# Substitutions at a nanobody interface with a glycosyltransferase-like target

The surface covered by the binder was a largely helical, hydrophobic patch, bordered by a loop bearing aromatic side chains. It belonged to a glycosyltransferase subfamily 4-like N-terminal domain-containing protein from an Acidobacteriota bacterium, and the binder was a 113-residue nanobody.

Target sequence: MKPCVLHLVDSFHQGGTERQALQLVRLLHEAGEYRVRMACLSGEGALRYEAERLELGEIPGFPLKSFYDANAVKQLRRLVHFIRAEEIELIHTHDFYTNIFGMTAAKLARTRHEKSSPFITDWIRRA

Starting nanobody: QVQLQESGGGLVQPGGSLRLSCAASGTTLRFNLMGWYRQAPGKERELVASIFLGDVANYAESVEGRFTISRDNVKNTLYLQMNSLKPEDTAMYYCRDFKTDSWGQGTQVTVSS

Structure prediction before any mutation:
């Protein structure tokens, strides 16, 4: 079975980083070596439509207004469940807070199931 | 008013251990994203460890396996256990509360060869 890569984006607002992420997702999908999924912390932004045209499956949202409320715990649990259900092996992120959220979820998914969880291979910026 | 106060730094020989503490007031650490940073002379401040929900910790590659971040929610205190210390670990160490963007004054760790 092909390994599954998740691109977790903050939003779909137009920016160089967001366009580059979409181009990478398209190329990885077309190369056929990976199952590619996307997810977001906000479904807002003009690039949402282009992402949907890639037909990677539904793009689940994990809307956060704060890291520090009960909703953050809820969204974290939802992301952990998604990672496990889709057998995500690798998470790509492009900013610090999205990376913290994704890495936390990936490590929780690993701990609870005692099997290899996705390794986050993108970068952590100094905040 | 949030206050973070580091302690536990000092002079130690290579291979030694230290435990840093960061006592917090004006904020509750239990659910916050917290981190330990270090800054060596002439270098930029770098994140060495972070802790978030579920006590999930992340580490810089240079310290993974040697350092452990943790917290005591009763004492409202963040910790960094540093083992197998190397001269390259010599730096001023700071704790940070990301929620309030607050920093402590720092505590010096010196590993003399």
């Amino acid at each position: 079975m092909k390994p599954c890569v998740l691109h977790l984006v903050d939003s779909f607002h137009q920016g160089g980083t967001e366009r580059q992420a979409l181009q990478l997702v398209r190329l990885l999908h077309e190369a056929g070596e990976y199952r590619v999924r996307m997810a977001c912390l906000s479904g807002e932004g003009a690039l949402r439509y282009e992402a949907e045209r890639l037909e990677l499956g539904e793009i689940p949202g994990f809307p956060l207004k704060s890291f520090y409320d009960a909703n953050a715990v809820k969204q974290l649990r939802r992301l952990v469940h998604f990672i496990r259900a889709e057998e995500i092996e690798l998470i790509h992120t492009h900013d610090f807070y999205t990376n913290i959220f994704g890495m936390t979820a990936a490590k929780l998914a690993r701990t609870r199931h005692e099997k290899s969880s996705p390794f986050i291979t993108d970068w952590i910026r100094r905040a | 008013q949030v206050q973070l106060q580091e302690s536990g730094g000092g002079l130690v020989q290579p291979g030694g251990s230290l435990r840093l503490s960061c006592a917090a007031s004006g904020t509750t650490l239990r659910f916050n994203l917290m981190g330990w940073y270090r800054q060596a002379p002439g270098k930029e401040r770098e994140l060495v460890a972070s802790i978030f929900l579920g006590d999930v910790a992340n580490y810089a590659e240079s310290v993974e396996g040697r350092f452990t971040i943790s917290r005591d929610n009763v004492k409202n205190t963040l910790y960094l256990q540093m083992n197998s210390l190397k001269p390259e670990d010599t730096a001023m160490y700071y704790c940070r509360d990301f929620k309030t963007d607050s920093w402590g004054q720092g505590t010096q760790v010196t590993v003399s060869s």

Residues were numbered sequentially along each chain, not by an antibody scheme. All structures and changes in binding were predicted computationally, and none was measured. Initially, the binder's three complementarity-determining regions (CDRs) and framework Leu47 covered target Phe67, Tyr68, Leu76 and the helical stretch from Phe96 to Leu108. Each variant was made from, and compared with, the best design up to that point, termed the template.

1. F52Y had an unfavorable predicted effect on complex formation. In CDR2, Phe52 had rested against target Phe67, Ile100 and Thr104. The variant could not be placed reliably on the target, so any cost of burying the added hydroxyl remained conjecture.

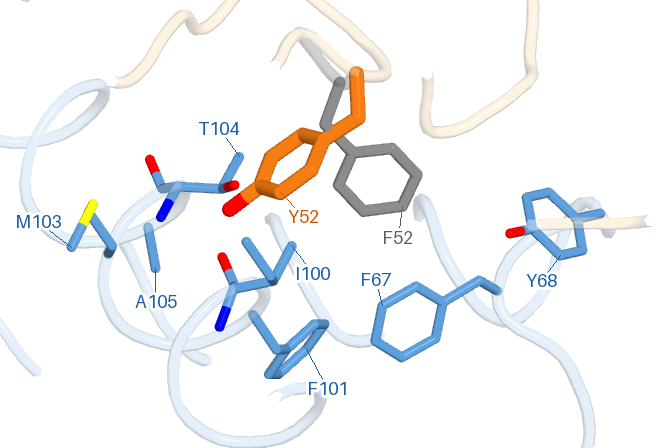
F52Y overlaid on the template's pose, with the old side chain gray, the new one orange and target residues, including Phe67, Ile100 and Thr104, blue. In every panel, a dashed line is a polar contact in that particular model; some don't hold up in repeat predictions, and the text doesn't count them.

2. With L33K in place, the binder was predicted to underperform the template. Leu33 of CDR1 had lain against target Phe96, Tyr97 and Ile100. No dependable binding mode emerged for the lysine variant, plausibly because these neighbors offered no compensation for a buried charge.

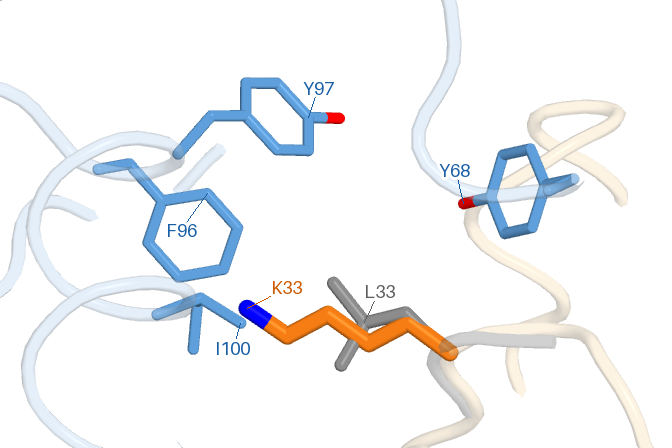
L33K overlaid on the template's pose, beside target Phe96, Tyr97 and Ile100.

3. The L33T variant was computed to bind less well and was dropped. Its position on the target was uncertain. Threonine is uncharged but shorter and more polar than leucine, and probably filled the space beside target Phe96, Tyr97 and Ile100 poorly.

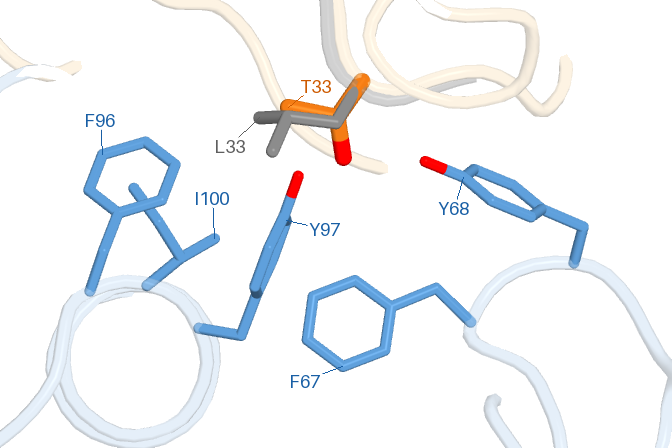
L33T superimposed on the template's pose, with target Phe96, Tyr97 and Ile100.

4. The main finding for F31R was that it greatly strengthened the predicted interaction, and the variant became the template. Both residues at this CDR1 position only grazed target Tyr68, so the contacts did not explain the gain. Arginine may simply have suited the interface's edge better than a hydrophobic ring.

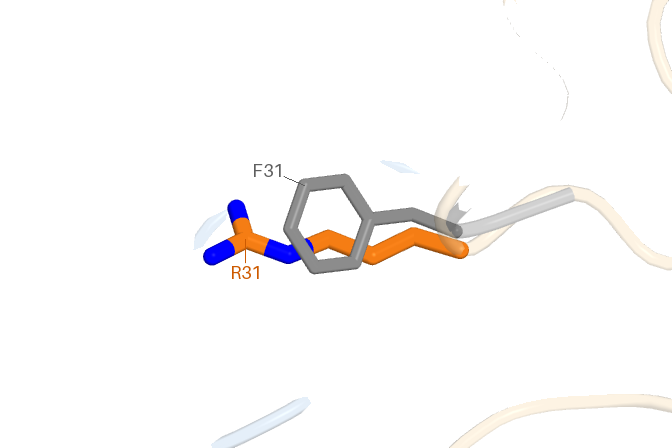
F31R, with no target residue near enough to be drawn.

5. For N58F, the predicted consequence was a loss in binding. In this template, Asn58 of CDR2 only brushed target Asn99, Ile100, Met103 and Lys107, whereas phenylalanine packed against Met103, Thr104 and Lys107. The added packing did not help, perhaps because the ring could not offer the hydrogen bond that asparagine had made to Lys107 in the starting design.

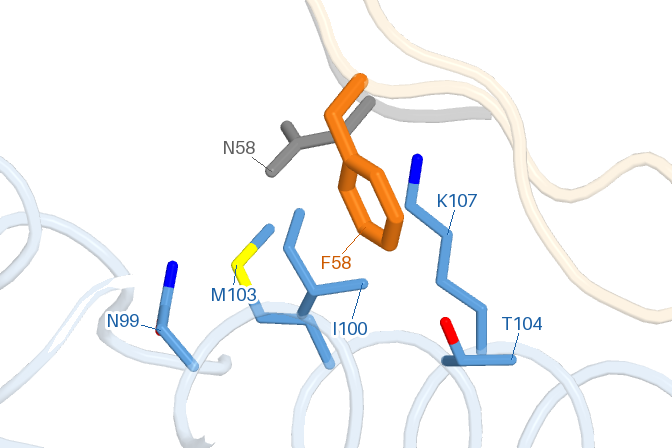
N58F among target Ile100, Met103, Thr104 and Lys107.

6. Carrying G54F, the binder outperformed the template in the predictions, and the substitution was retained alongside F31R. Gly54 of CDR2 had made no consistent contact, but phenylalanine reached target Val73, Leu76 and Leu108. The ring probably helped by covering aliphatic helical surface that glycine, lacking a side chain, had left open.

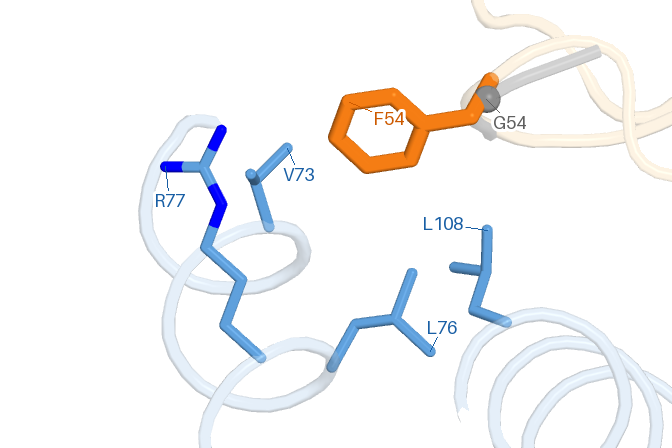
G54F with target Val73, Leu76, Arg77 and Leu108.

7. The F52T variant was discarded, its predicted binding being far weaker. The phenylalanine ring had met target Phe67, Ile100 and Thr104, and without it the binder had no well-defined placement. A small polar side chain presumably could not span these residues.

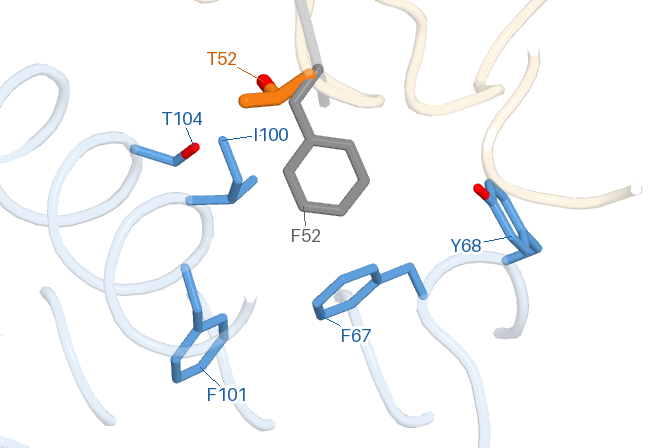
F52T with target Phe67, Ile100, Phe101 and Thr104.

8. The essential point about K99L was that it greatly weakened the modelled interaction. Like Lys99 of CDR3, leucine lay against target Tyr68 and hydrogen-bonded to it through the binder's backbone. Neighboring binder Phe98, however, lost contact with target Tyr97. This indirect change may have contributed, though it hardly explained so large a decline.

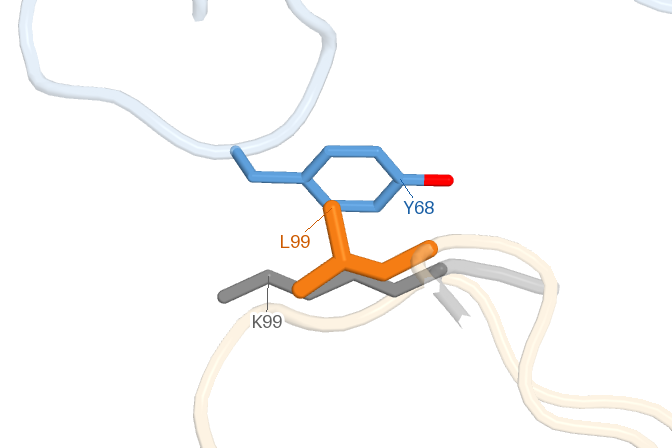
K99L beside target Tyr68.

9. A57Y brought a large loss in predicted complex formation. Ala57 of CDR2 had engaged target Lys107 through a backbone hydrogen bond, and the variant yielded no trustworthy arrangement. Although tyrosine has the same backbone groups, its bulk may have displaced the segment that presented them.

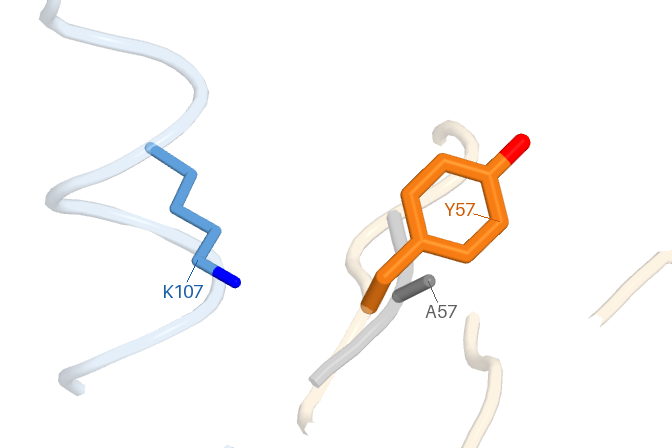
A57Y overlaid on the template's pose, near target Lys107.

10. With N58Y, the binder fell far below the template in predicted binding. Asn58 had touched target Met103 and hydrogen-bonded to Lys107. Tyrosine packed against Ile100, Met103 and Lys107, and formed hydrogen bonds to the Ile100 backbone and to both backbone and side chain of Thr104. Elsewhere, binder Leu33 gained contact with target Phe96, while binder Lys99 lost its backbone bond to Tyr68. Together with N58F, this suggested that a rigid ring fitted poorly here despite its additional contacts.

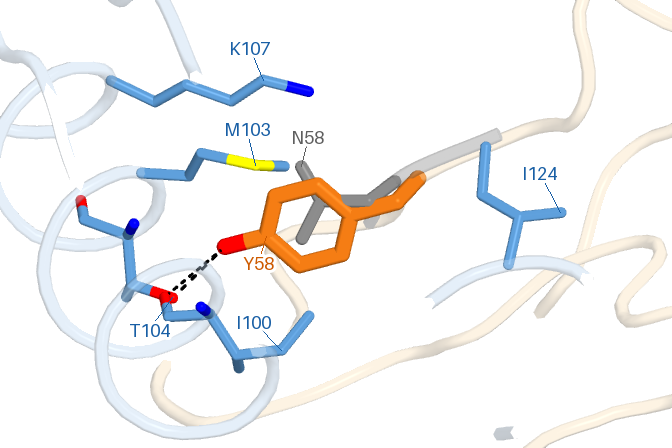
N58Y among target Ile100, Met103, Thr104 and Lys107.

11. The F52Y variant, now built on F31R+G54F, was predicted to bind better and became the template. Tyrosine preserved the contacts with target Phe67, Ile100 and Thr104, added Phe101, and hydrogen-bonded to the Phe67 backbone. Binder Arg31 also reached target Asp69 and Ala70, and binder Leu53 reached Ala72, although the backbone bond from Lys99 to target Tyr68 was lost. Because the same substitution had been unfavorable in the starting design, one or both intervening changes probably seated the binder so that the hydroxyl found a partner.

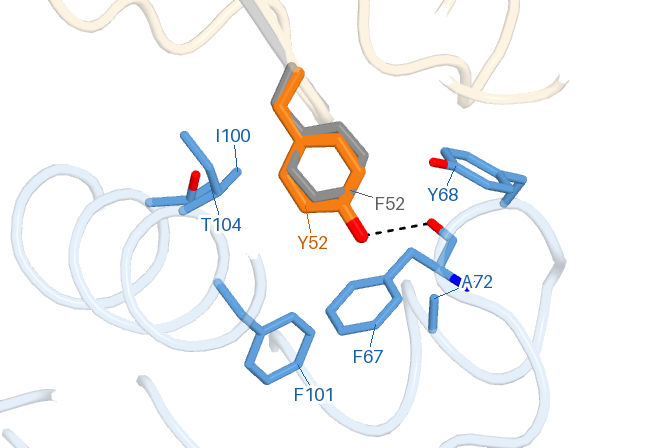
F52Y with target Phe67, Ile100, Phe101 and Thr104.

12. The notable feature of N58M was that it left the predicted interaction about the same, and the template kept its asparagine. Methionine maintained contact with target Met103 and exchanged the Lys107 hydrogen bond for packing against Ile100. That bond therefore appeared replaceable, and a flexible chain seemed to fit where aromatic rings had not.

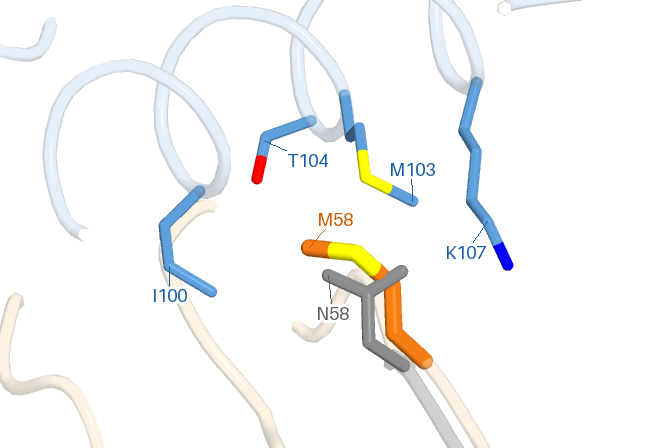
N58M beside target Ile100, Met103 and Lys107.

13. For L33Y, the computed effect on binding was a large loss. Leucine's packing against target Phe96, Tyr97 and Ile100 gave way to an unresolved binding mode. Tyrosine was probably too bulky for this site, despite its aromatic neighbors.

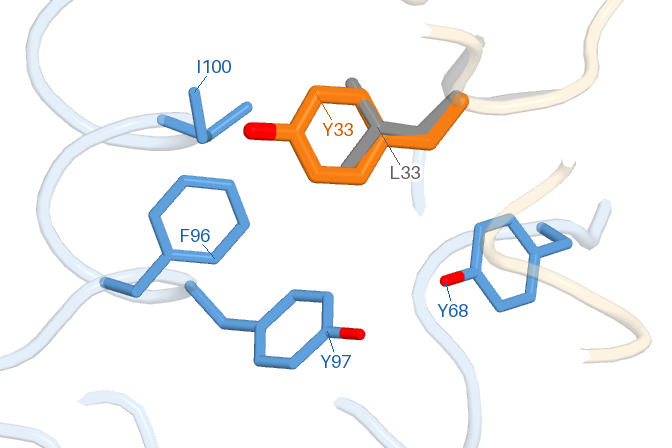
L33Y overlaid on the template's pose, with target Phe96, Tyr97 and Ile100.

14. Once N32I was introduced, the binder was expected to perform far worse than the template. Asn32 of CDR1 had made only marginal contact with target Tyr68, and the variant could not be positioned with confidence. The contacts offered no explanation, although asparagine may have supported the loop shape that presented binder Leu33.

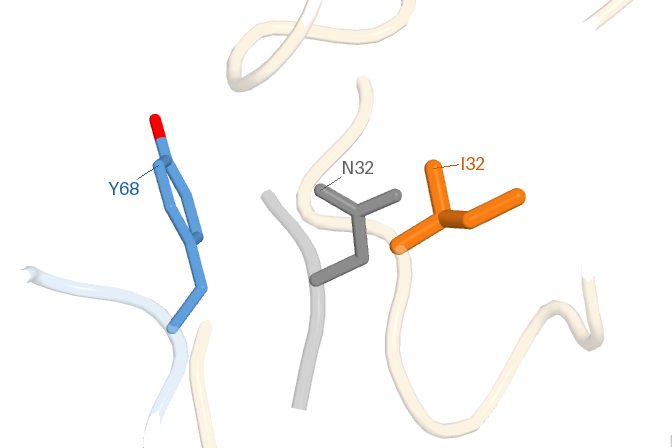
N32I superimposed on the template's pose, near target Tyr68.

15. The L53K variant showed much poorer predicted binding and was set aside. Leu53 of CDR2 had covered target Ala72, Val73 and Leu76, whereas lysine gave no reliable complex. This nonpolar helical face was probably ill suited to a charged group.

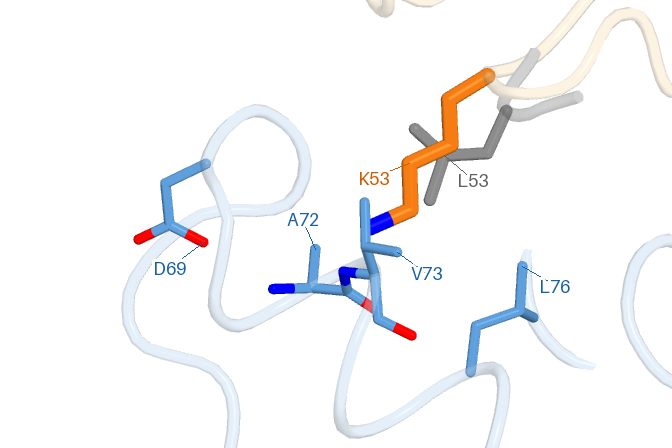
L53K overlaid on the template's pose, beside target Ala72, Val73 and Leu76.

16. The central result for L33F was that it sharply weakened the predicted interaction. Of leucine's target partners, Phe96, Tyr97 and Ile100, phenylalanine kept only Ile100. Binder Leu47 traded target Phe96 for Ile124, binder Phe98 lost Tyr97, and binder Arg31 gained Tyr68. The larger ring apparently disturbed the surrounding packing, suggesting that shape mattered here as well as hydrophobicity.

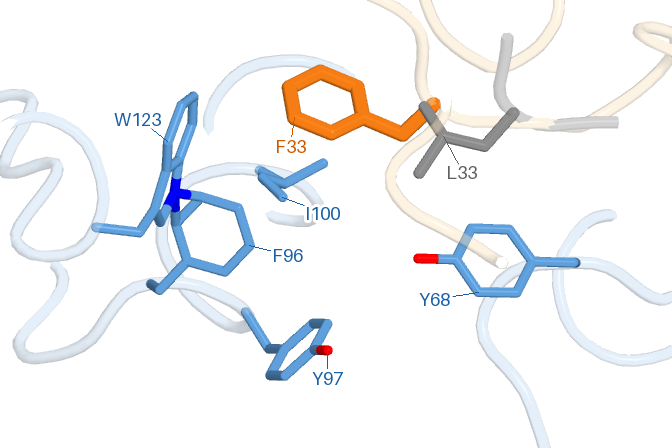
L33F with target Phe96, Tyr97, Ile100 and Trp123.

The best design overall was variant 11, F31R+F52Y+G54F. It was predicted to bind far better than the starting nanobody, and its interface was modelled with confidence.

Final nanobody: QVQLQESGGGLVQPGGSLRLSCAASGTTLRRNLMGWYRQAPGKERELVASIYLFDVANYAESVEGRFTISRDNVKNTLYLQMNSLKPEDTAMYYCRDFKTDSWGQGTQVTVSS

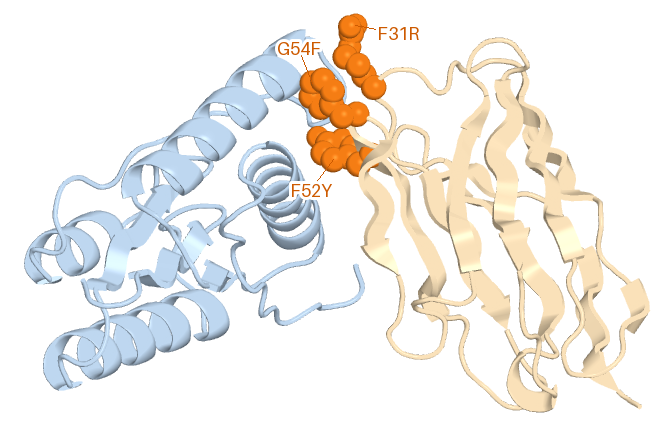
The whole final complex, with the target pale blue, the binder pale orange and the side chains introduced by F31R+F52Y+G54F as orange spheres.

Taken together, the predictions favored closely fitted hydrophobic coverage of the target's helices. Binder position 33 preferred leucine against target Phe96, Tyr97 and Ile100, flanked by binder Leu47 and Phe98, neither of which was varied. Position 52 called for an aromatic ring, with tyrosine preferred only after Arg31 and Phe54 were present. Binder Leu53 and Phe54 supplied nonpolar cover around target Val73 and Leu76, while the untested Val56 lay against Thr104, Lys107 and Leu108.

Around this core, the predictions favored a binder with arginine at 31, asparagine at 32, alanine at 57, asparagine or methionine at 58, and lysine at 99. They disfavored lysine at 33 or 53, threonine at 33 or 52, aromatic rings at 33, 57 or 58, and the branched hydrophobic replacements tried at 32 and 99.